A binder for the bacterial hydrogenase maturation factor HypB has to handle two kinds of chemistry at once. At this site, helices and loops present leucine, valine, cysteine and aromatic side chains alongside charged ones. Covering the greasy surface is generally favorable, but polar groups that lose their water in the process need new partners.

Target sequence: MCQTCGCGGHRASDSETVTVLENLLAENDRVASHVREHFNQHGVLAVNLMSSPGSGKTALLEATVKALPAGVRAAVVVGDLETENDADRIRRHGVPAVQITTGVTCHLDAVMVHDALHDLSLADIDILFIENVGNLVCPADFDLGHHKNVVLLSVTEGDDKPEKYPVMFRASDLVLVTKADLLPFIEEFDPERARRSIARVRGEGAVVDVSSKKGEGMAAWADWLVSQLADLRRQYPKDGKAHGHSHDHDEVAADHSHVHEHDHAHGHHHHHHEHGHSHA

The starting binder has 64 residues and two helices: RTLEETIQDLKNQTEGFMEYLEEQMERGKKLSEEQKEALMADLALHQLIHEKQLAKTVEDFLAQ

Predicted structure:
């Protein structure tokens, strides 16, 4: 194998492999930038949902659609290794859903998302959920053109996951502690230890306990989503630049509000606002 | 962050990656030979990502 310690063809092969992988990630980032421009132009908040396998992402999405305010239109892109069952479940709620079959790949990439957008009308969508493949390792480093990372931590998985998968949790804008209705029956999950572990890895940031089955915490989650959508639309007004310069639409009555919004206009590019709004 | 805490963080990150590898190896048992080749390419990419994660942990310690 290694005949010459410190030199040999093995190093050249390793260098070539690293270069190929770096080029792949750079190409992904280029596509992600184009995807993000489409979301921004249409005022669509794109949310990447990440979790371990079998965490209940689809059940959460079903409950989320019910919890969102009337008039907030959702769509879902589903990454799954095998079947269309999750997309079909979502469609039964009257929500557009596109299935991406990833084959053996344990994550989505920007090309997959870009191609899925051909089957959606972004003009008719306020929030796009990207249900990523269940994996706590790889999805966090792939920019899909999305705006927000939401990580699901099921109480059934135990509270040690943030320390074992720090990249995933560090990348999170919000952690949802899911299946919270089970907490009285699960001794190996301590919500405060989980929060401390997340804070060590990510710093301060939003953590919300939710039960899609009982509805607990779903209002706080929906409020967070609406807040993020509003922040996005302040930065990228939907079709506003082509239509707002003539002042013929004074129903925005505060056309100065696009310029003088008091709510964190500067901070919306940060995944942690230091705002302490996590559970209100 | 102390040196001890940083070393423990590196250990935890390594354990997490090993759990991920075990999951992919179990999944790989069911795959065709062509699919196994695709899985190996995907694992190589995630190995690179993991190495960058470890390096970042060290860099953050040294920058403080």
């Amino acid at each position: 194998m290694c005949q010459t310690c410190g030199c040999g063809g093995h190093r050249a092969s390793d260098s070539e492999t690293v270069t190929v992988l770096e080029n792949l990630l750079a190409e992904n980032d280029r596509v992600a930038s184009h995807v993000r421009e489409h979301f921004n132009q249409h005022g669509v908040l794109a949310v990447n949902l990440m979790s371990s396998p079998g965490s209940g992402k689809t059940a959460l999405l079903e409950a989320t659609v019910k919890a969102l305010p009337a008039g907030v239109r959702a769509a879902v892109v589903v990454g799954d290794l095998e079947t269309e069952n999750d997309a079909d479940r979502i469609r039964r709620h009257g929500v557009p859903a596109v299935q991406i079959t990833t084959g053996v790949t344990c994550h989505l990439d920007a090309v997959m998302v870009h191609d899925a957008l051909h089957d959606l009308s972004l003009a008719d969508i306020d929030i796009l959920f990207i249900e990523n493949v269940g994996n706590l390792v790889c999805p966090a480093d792939f920019d899909l053109g999305h705006h927000k990372n939401v990580v699901l931590l099921s109480v059934t998985e135990g509270d040690d996951k943030p320390e074992k998968y720090p990249v995933m949790f560090r990348a999170s804008d919000l952690v949802l502690v899911t299946k919270a209705d089970l907490l009285p029956f699960i001794e190996e999950f301590d919500p405060e230890r989980a929060r401390r572990s997340i804070a060590r890895v990510r710093g301060e940031g939003a953590v919300v306990d939710v039960s899609s089955k009982k509805g607990e915490g779903m209002a706080a989650w929906a409020d967070w989503l609406v807040s993020q959508l509003a922040d996005l639309r302040r930065q990228y007004p939907k079709d506003g630049k082509a239509h707002g310069h003539s002042h013929d639409h004074d129903e925005v009555a505060a056309d100065h509000s696009h310029v003088h919004e008091h709510d964190h206009a500067h901070g919306h590019h940060h995944h942690h606002h230091e705002h302490g709004h996590s559970h209100a | 962050r102390t040196l001890e805490e940083t070393i423990q963080d590196l250990k935890n990150q390594t354990e997490g990656f090993m759990e991920y590898l075990e999951e992919q190896m179990e999944r790989g048992k069911k795959l065709s030979e062509e699919q196994k080749e695709a899985l190996m390419a995907d694992l190589a990419l995630h190995q690179l990502i993991h190495e960058k994660q470890l390096a970042k942990t060290v860099e953050d310690f040294l920058a403080q």

All structures and outcomes here are computed, and none has been tested experimentally. Each variant is compared with the parent sequence, meaning the best design up to that point. Residues belong to the binder unless identified as the target's.

## Gln53 to Asn

Shortening Gln53 to Asn in the second helix is predicted to be neutral. Neither amide keeps a steady contact with the target, so there appears to be little to gain or lose in this setting. Gln53 stays.

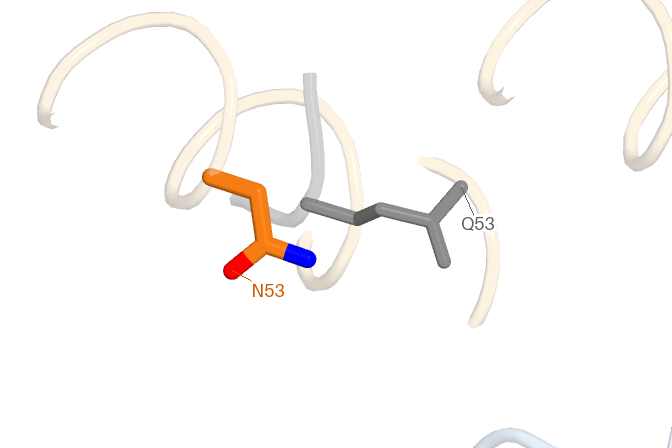
Gln53 to Asn, with the old binder laid onto the new pose; close-ups show the old side chain in gray, the new in orange and target residues, when near enough, in blue. Throughout, dashed lines are the polar contacts of just the one model drawn; the text counts only contacts that most of the models share.

## Positions 27, 31, 39 and 46

Together, Arg27 to Pro, Leu31 to Val, Leu39 to Ile and His46 to Tyr are predicted to impair binding severely. In the parent sequence, His46 rests against target Cys138, while the other three only graze target Leu81 or Val104. The variant cannot be placed reliably and is dropped. Proline in a helix is a suspect, but this combination cannot assign blame.

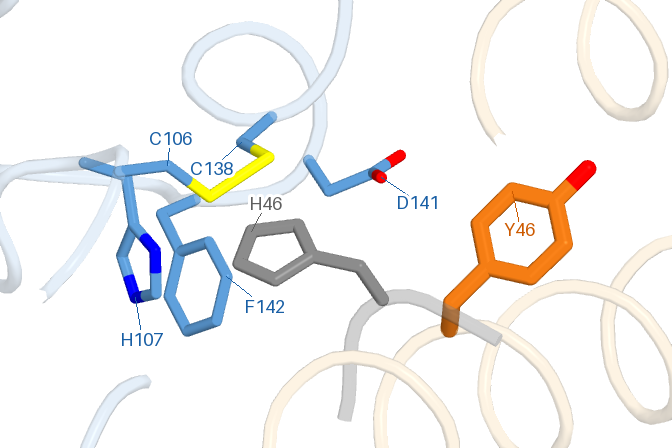
His46 to Tyr, with target Cys106, His107, Cys138, Asp141 and Phe142.

## Arg1 to Ser

Changing Arg1 to Ser leaves predicted binding about the same. Neither residue holds on to the target from the start of the chain. Elsewhere, Tyr20 picks up target Leu81 and Ile49 loses target Asp141. The substitution is not kept.

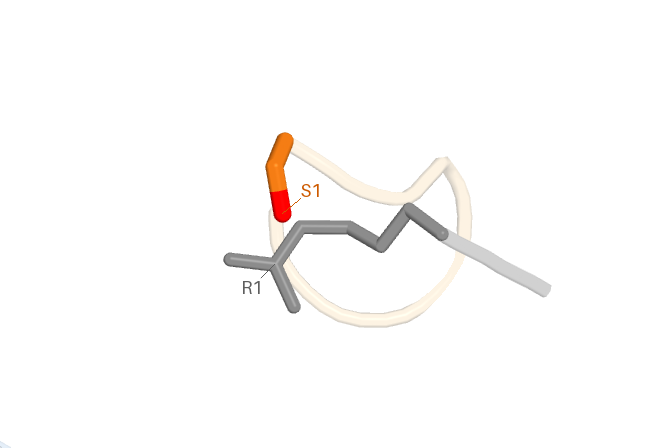
Arg1 to Ser, with the old binder overlaid on the new pose.

## Gln35 to Phe

Gln35 to Phe, in the second helix, is predicted to be strongly deleterious. The glutamine lies against target Val104, seemingly a good neighbor for an aromatic ring, yet the variant has no dependable binding pose. The rigid ring may be hard to accommodate, though that is a guess. Gln35 remains.

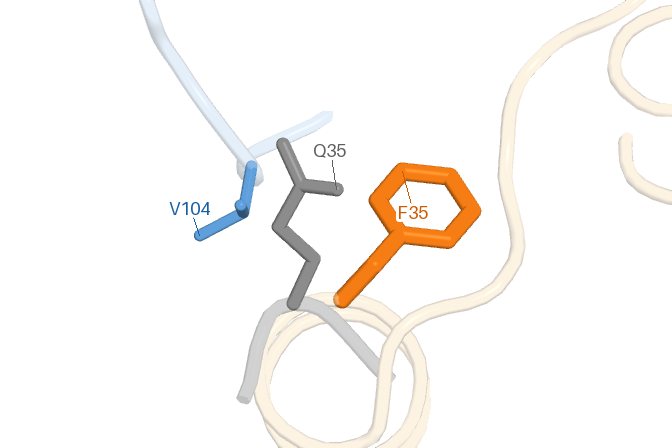
Gln35 to Phe beside target Val104.

## Gly16 to Thr

In the first helix, Gly16 to Thr is predicted to make little difference. Glycine only brushes target Val137, whereas threonine meets target Tyr165. Asn12 also gains a hydrogen bond to the backbone of target Glu163. The added contacts bring no clear advantage, and the parent sequence stands.

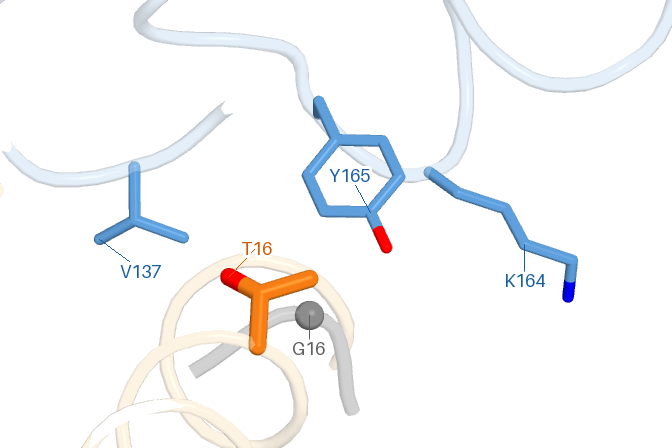
Gly16 to Thr, with target Val137, Lys164 and Tyr165.

## Leu48 to Ala

Trimming Leu48 to Ala in the second helix is predicted to be neutral. Both residues touch target Leu21, but the binder shifts. Leu45 and Ile49 lose target Leu25 and Phe142, respectively, while Glu15 gains a salt bridge to target Lys164. These changes may offset each other. Leu48 is retained.

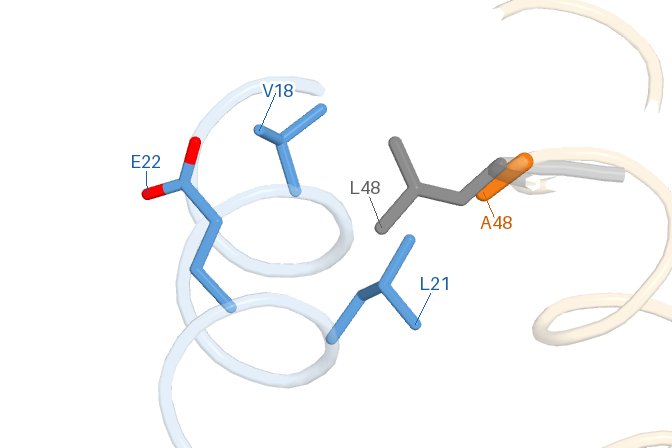
Leu48 to Ala, with target Val18, Leu21 and Glu22.

## Gly16 to Ser

Gly16 to Ser is predicted to improve binding and is carried forward. Like threonine, serine reaches target Tyr165, and the Asn12 hydrogen bond appears again. In addition, Tyr20 contacts target Cys138 and Gln53 hydrogen-bonds to target Asp141. Serine may fill space that glycine leaves empty while avoiding threonine's branching, which can be awkward in a helix.

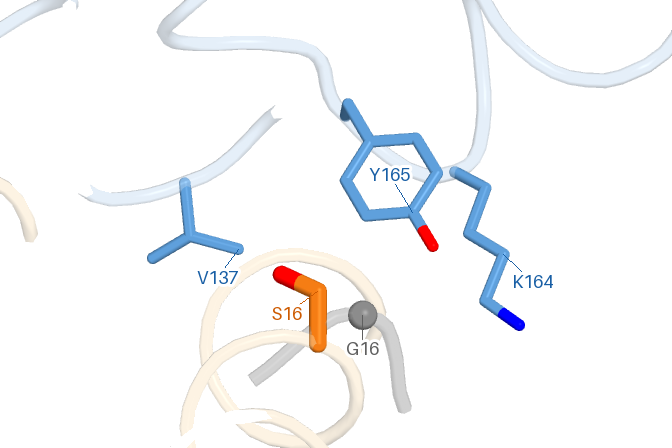
Gly16 to Ser, with target Val137, Lys164 and Tyr165.

## Tyr20 to Phe

Tyr20 to Phe, which removes a hydroxyl from the first helix, is predicted to be beneficial. The ring keeps its contacts with target Cys106, Val137 and Cys138 and adds target Asn135, while His46 also reaches target Cys106. This largely nonpolar patch probably suits a plain ring better than one whose hydroxyl needs a partner. Phe20 joins the parent sequence.

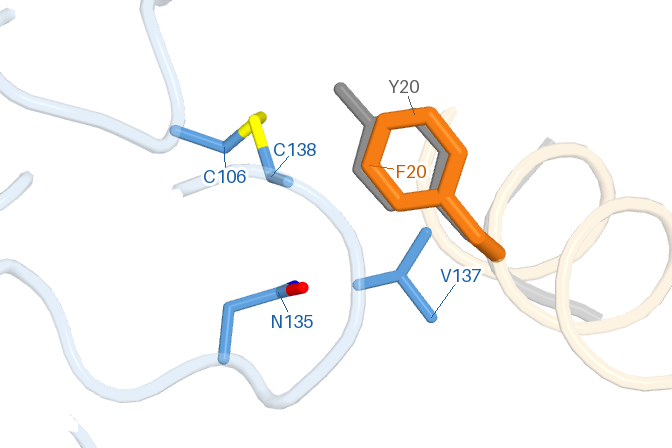
Tyr20 to Phe among target Cys106, Asn135, Val137 and Cys138.

## Positions 1, 13, 48 and 53

Combining Arg1 to Met, Gln13 to Ile, Leu48 to Tyr and Gln53 to Asn is predicted to impair binding greatly. The binder moves, and Tyr48 spreads across target Val18, Leu21, Glu22 and Leu25. Position 13 trades target Pro166 and Val167 for Val137, and Met1 takes up the vacated surface.

Meanwhile, positions 1, 12 and 53 lose their hydrogen bonds to target Arg200, Glu163 and Asp141, respectively. The new packing apparently does not repay those losses, though no single substitution can be blamed. None is kept.

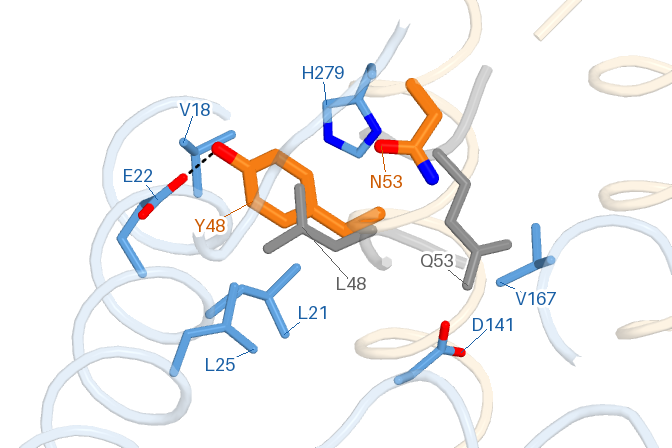
Leu48 to Tyr and Gln53 to Asn, with target residues including Val18, Leu21, Glu22, Leu25, Asp141 and Val167.

## Arg27 to Pro

On its own, Arg27 to Pro is predicted to be highly deleterious. In the current parent sequence, the arginine lies along target Val104 and hydrogen-bonds to its backbone. With proline, the binder's position becomes uncertain. Proline cannot donate that bond and probably distorts the first helix, which could be enough to explain the earlier combination containing it. Arg27 stays.

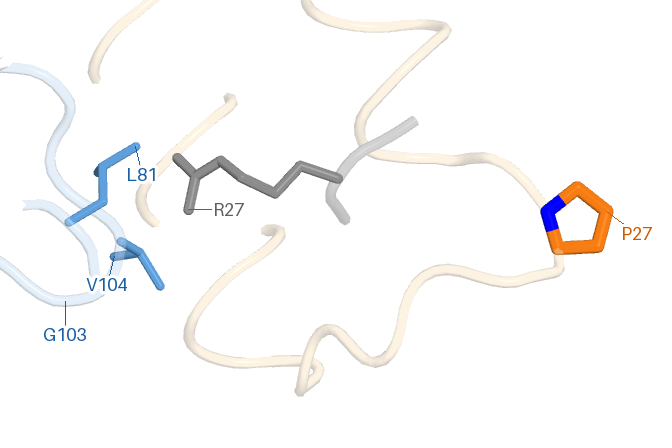
Arg27 to Pro, with the variant laid onto the parent's pose near target Leu81, Gly103 and Val104.

## Positions 9, 16, 46 and 48

A variant with Asp9 to Tyr, Ser16 to Tyr, His46 to Asn and Leu48 to Val is predicted to impair binding sharply and is set aside. All four original residues engage the target: Asp9 forms a salt bridge with its Arg170, Ser16 meets its Tyr165, His46 hydrogen-bonds to its His107, and Leu48 covers its Leu21 and Glu22. No reliable pose emerges. Crowding at position 16 and lost polar partners are both plausible causes, but they cannot be separated here.

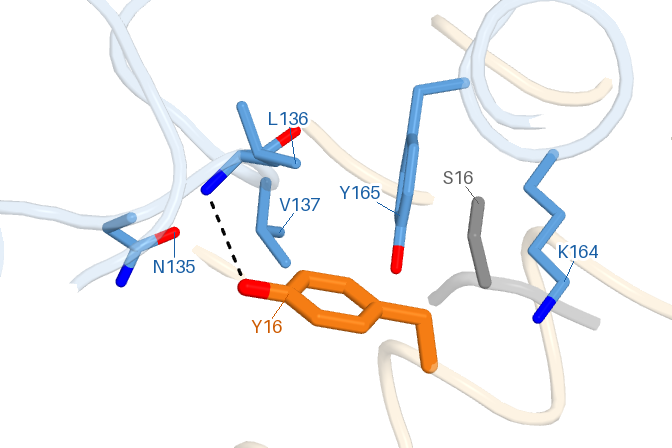
Ser16 to Tyr, with target Asn135, Leu136, Val137, Lys164 and Tyr165.

## Leu48 to Lys

Leu48 to Lys is predicted to be strongly deleterious. Lysine still touches target Leu21, but it loses leucine's contact with target Glu22 and forms no salt bridge there. Gln53 also stops packing against target Asp141. Since alanine is tolerated here in the starting design, the likelier problem is an unpaired charge beside a greasy patch, more than the loss of leucine's bulk. Leu48 remains.

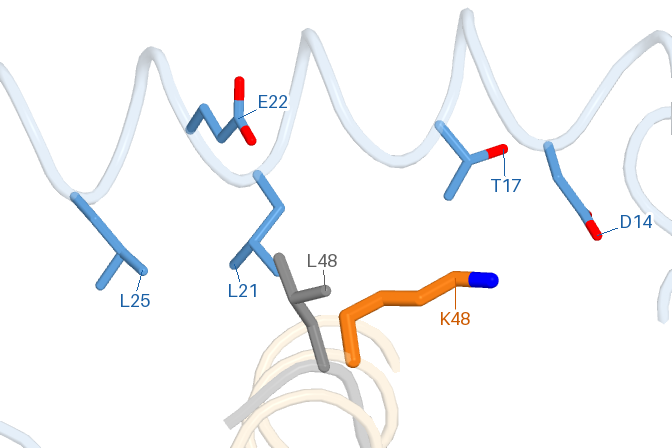
Leu48 to Lys, with target Asp14, Thr17, Leu21, Glu22 and Leu25.

## Glu19 to Tyr

Changing Glu19 to Tyr in the first helix is predicted to impair binding. Glutamate forms a salt bridge with target Lys164, whereas tyrosine merely skims target Tyr165. The substitution seems to give up a charge pair for very little packing, and it is not adopted.

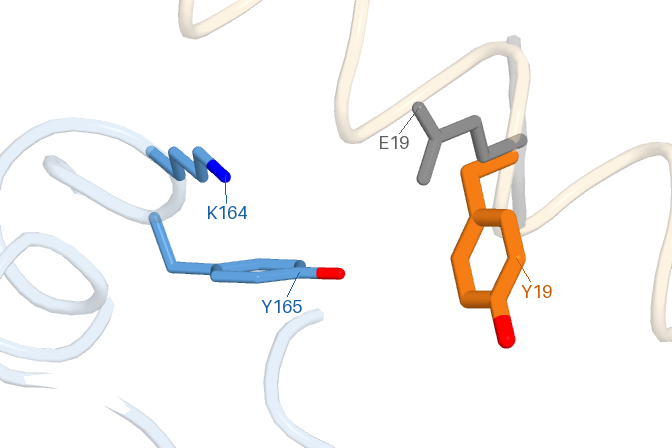
Glu19 to Tyr beside target Lys164 and Tyr165.

## Gln13 to Ile

Tested alone, Gln13 to Ile is predicted to be neutral. Both side chains reach from the first helix to target Pro166 and Val167, suggesting that this spot needs covering but does not need an amide. It also makes Ile13 unlikely to be the sole culprit in its earlier combination. The parent sequence keeps Gln13.

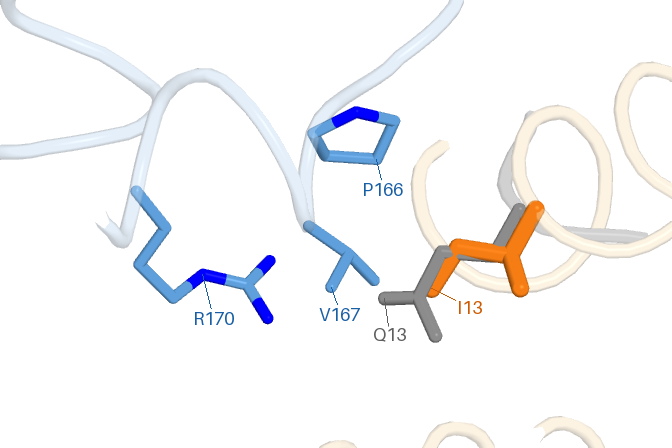
Gln13 to Ile, with target Pro166, Val167 and Arg170.

## Positions 35, 40, 49 and 53

Gln35 to Lys, Met40 to Ala, Ile49 to Val and Gln53 to Asn, all in the second helix, are together predicted to improve binding. All four are carried forward. Lys35 keeps the contact with target Val104, and position 40 has no steady contact before or after. Val49 retains target Leu25 and Asp141 but lets go of Phe142, while Asn53 preserves the hydrogen bond to target Asp141.

On the other helix, Asp9 gains target Pro166 and Glu19 hydrogen-bonds to target Tyr165. Smaller side chains might let the binder settle differently, but the contacts do not clearly explain the gain, and the credit belongs to the set.

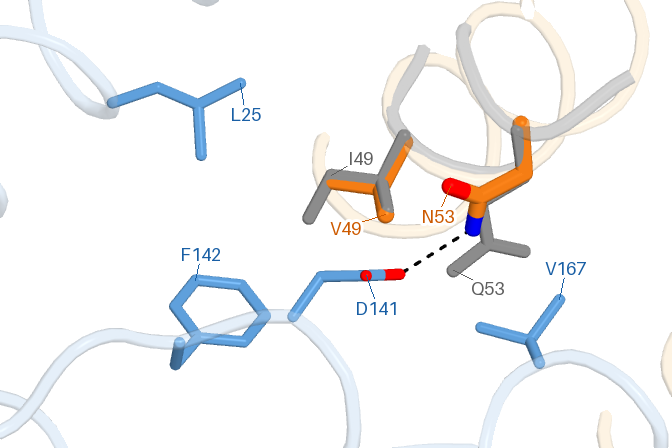
Ile49 to Val and Gln53 to Asn, with target Leu25, Asp141, Phe142 and Val167.

## Asp42 to Ser

Asp42 to Ser, in the second helix, is predicted to be deleterious. Aspartate rests on target Thr105, which the shorter serine hardly reaches. Farther away, Arg27 loses target Leu81, and Glu19 swaps its bond to target Tyr165 for a salt bridge to target Lys164. Aspartate's extra reach may help seat the binder against this loop. Asp42 stays.

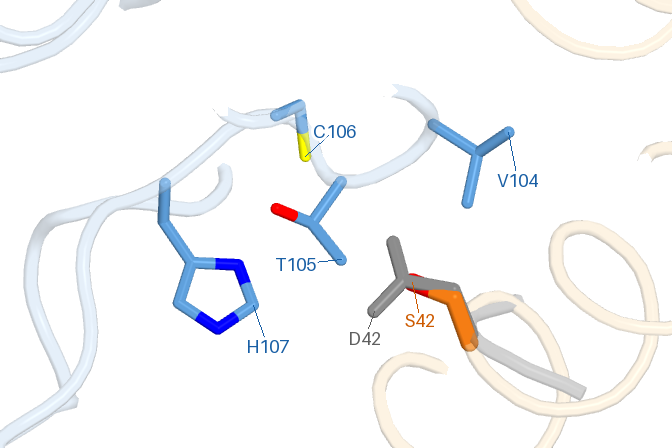
Asp42 to Ser, with target Val104, Thr105, Cys106 and His107.

## What this site asks of a binder

The best design carries Gly16 to Ser, Tyr20 to Phe, Gln35 to Lys, Met40 to Ala, Ile49 to Val and Gln53 to Asn. It is predicted to bind far better than the start, with a confidently modelled interface.

Final sequence: RTLEETIQDLKNQTESFMEFLEEQMERGKKLSEEKKEALAADLALHQLVHEKNLAKTVEDFLAQ

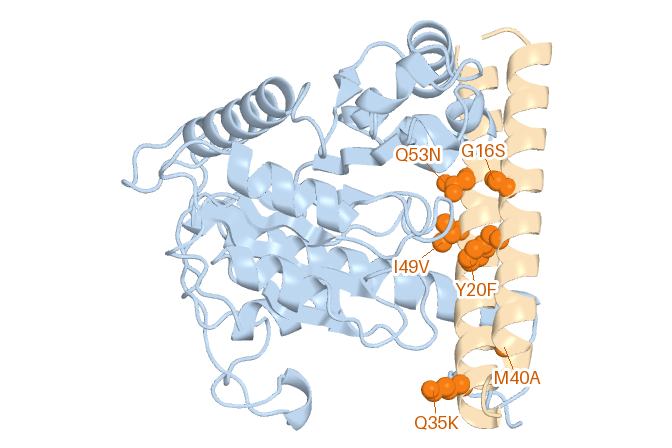
The final complex, with the target in pale blue, the binder in pale orange and side chains that differ from the start as orange spheres.

The predictions favor a nonpolar center: Phe20 against target Cys106, Val137 and Cys138, and aliphatic side chains at 45, 48 and 49 over target Leu21 and Leu25. Next to target Tyr165, position 16 does best with a small, unbranched serine.

Around that center, they favor polar groups with partners. Substitutions support keeping Glu19 near target Lys164 and Tyr165, Arg27 at target Val104, and Asp42 on target Thr105. The modelled interface also pairs Asp9 with target Arg170, Asn12 with the backbone of target Glu163, His46 with target His107, and Asn53 with target Asp141, though no variant isolates the value of those bonds.

Positions 1 and 13 appear more forgiving. The predictions argue against proline at 27, phenylalanine at 35, lysine at 48, and trading the acids at 19 and 42 for side chains that scarcely meet the target.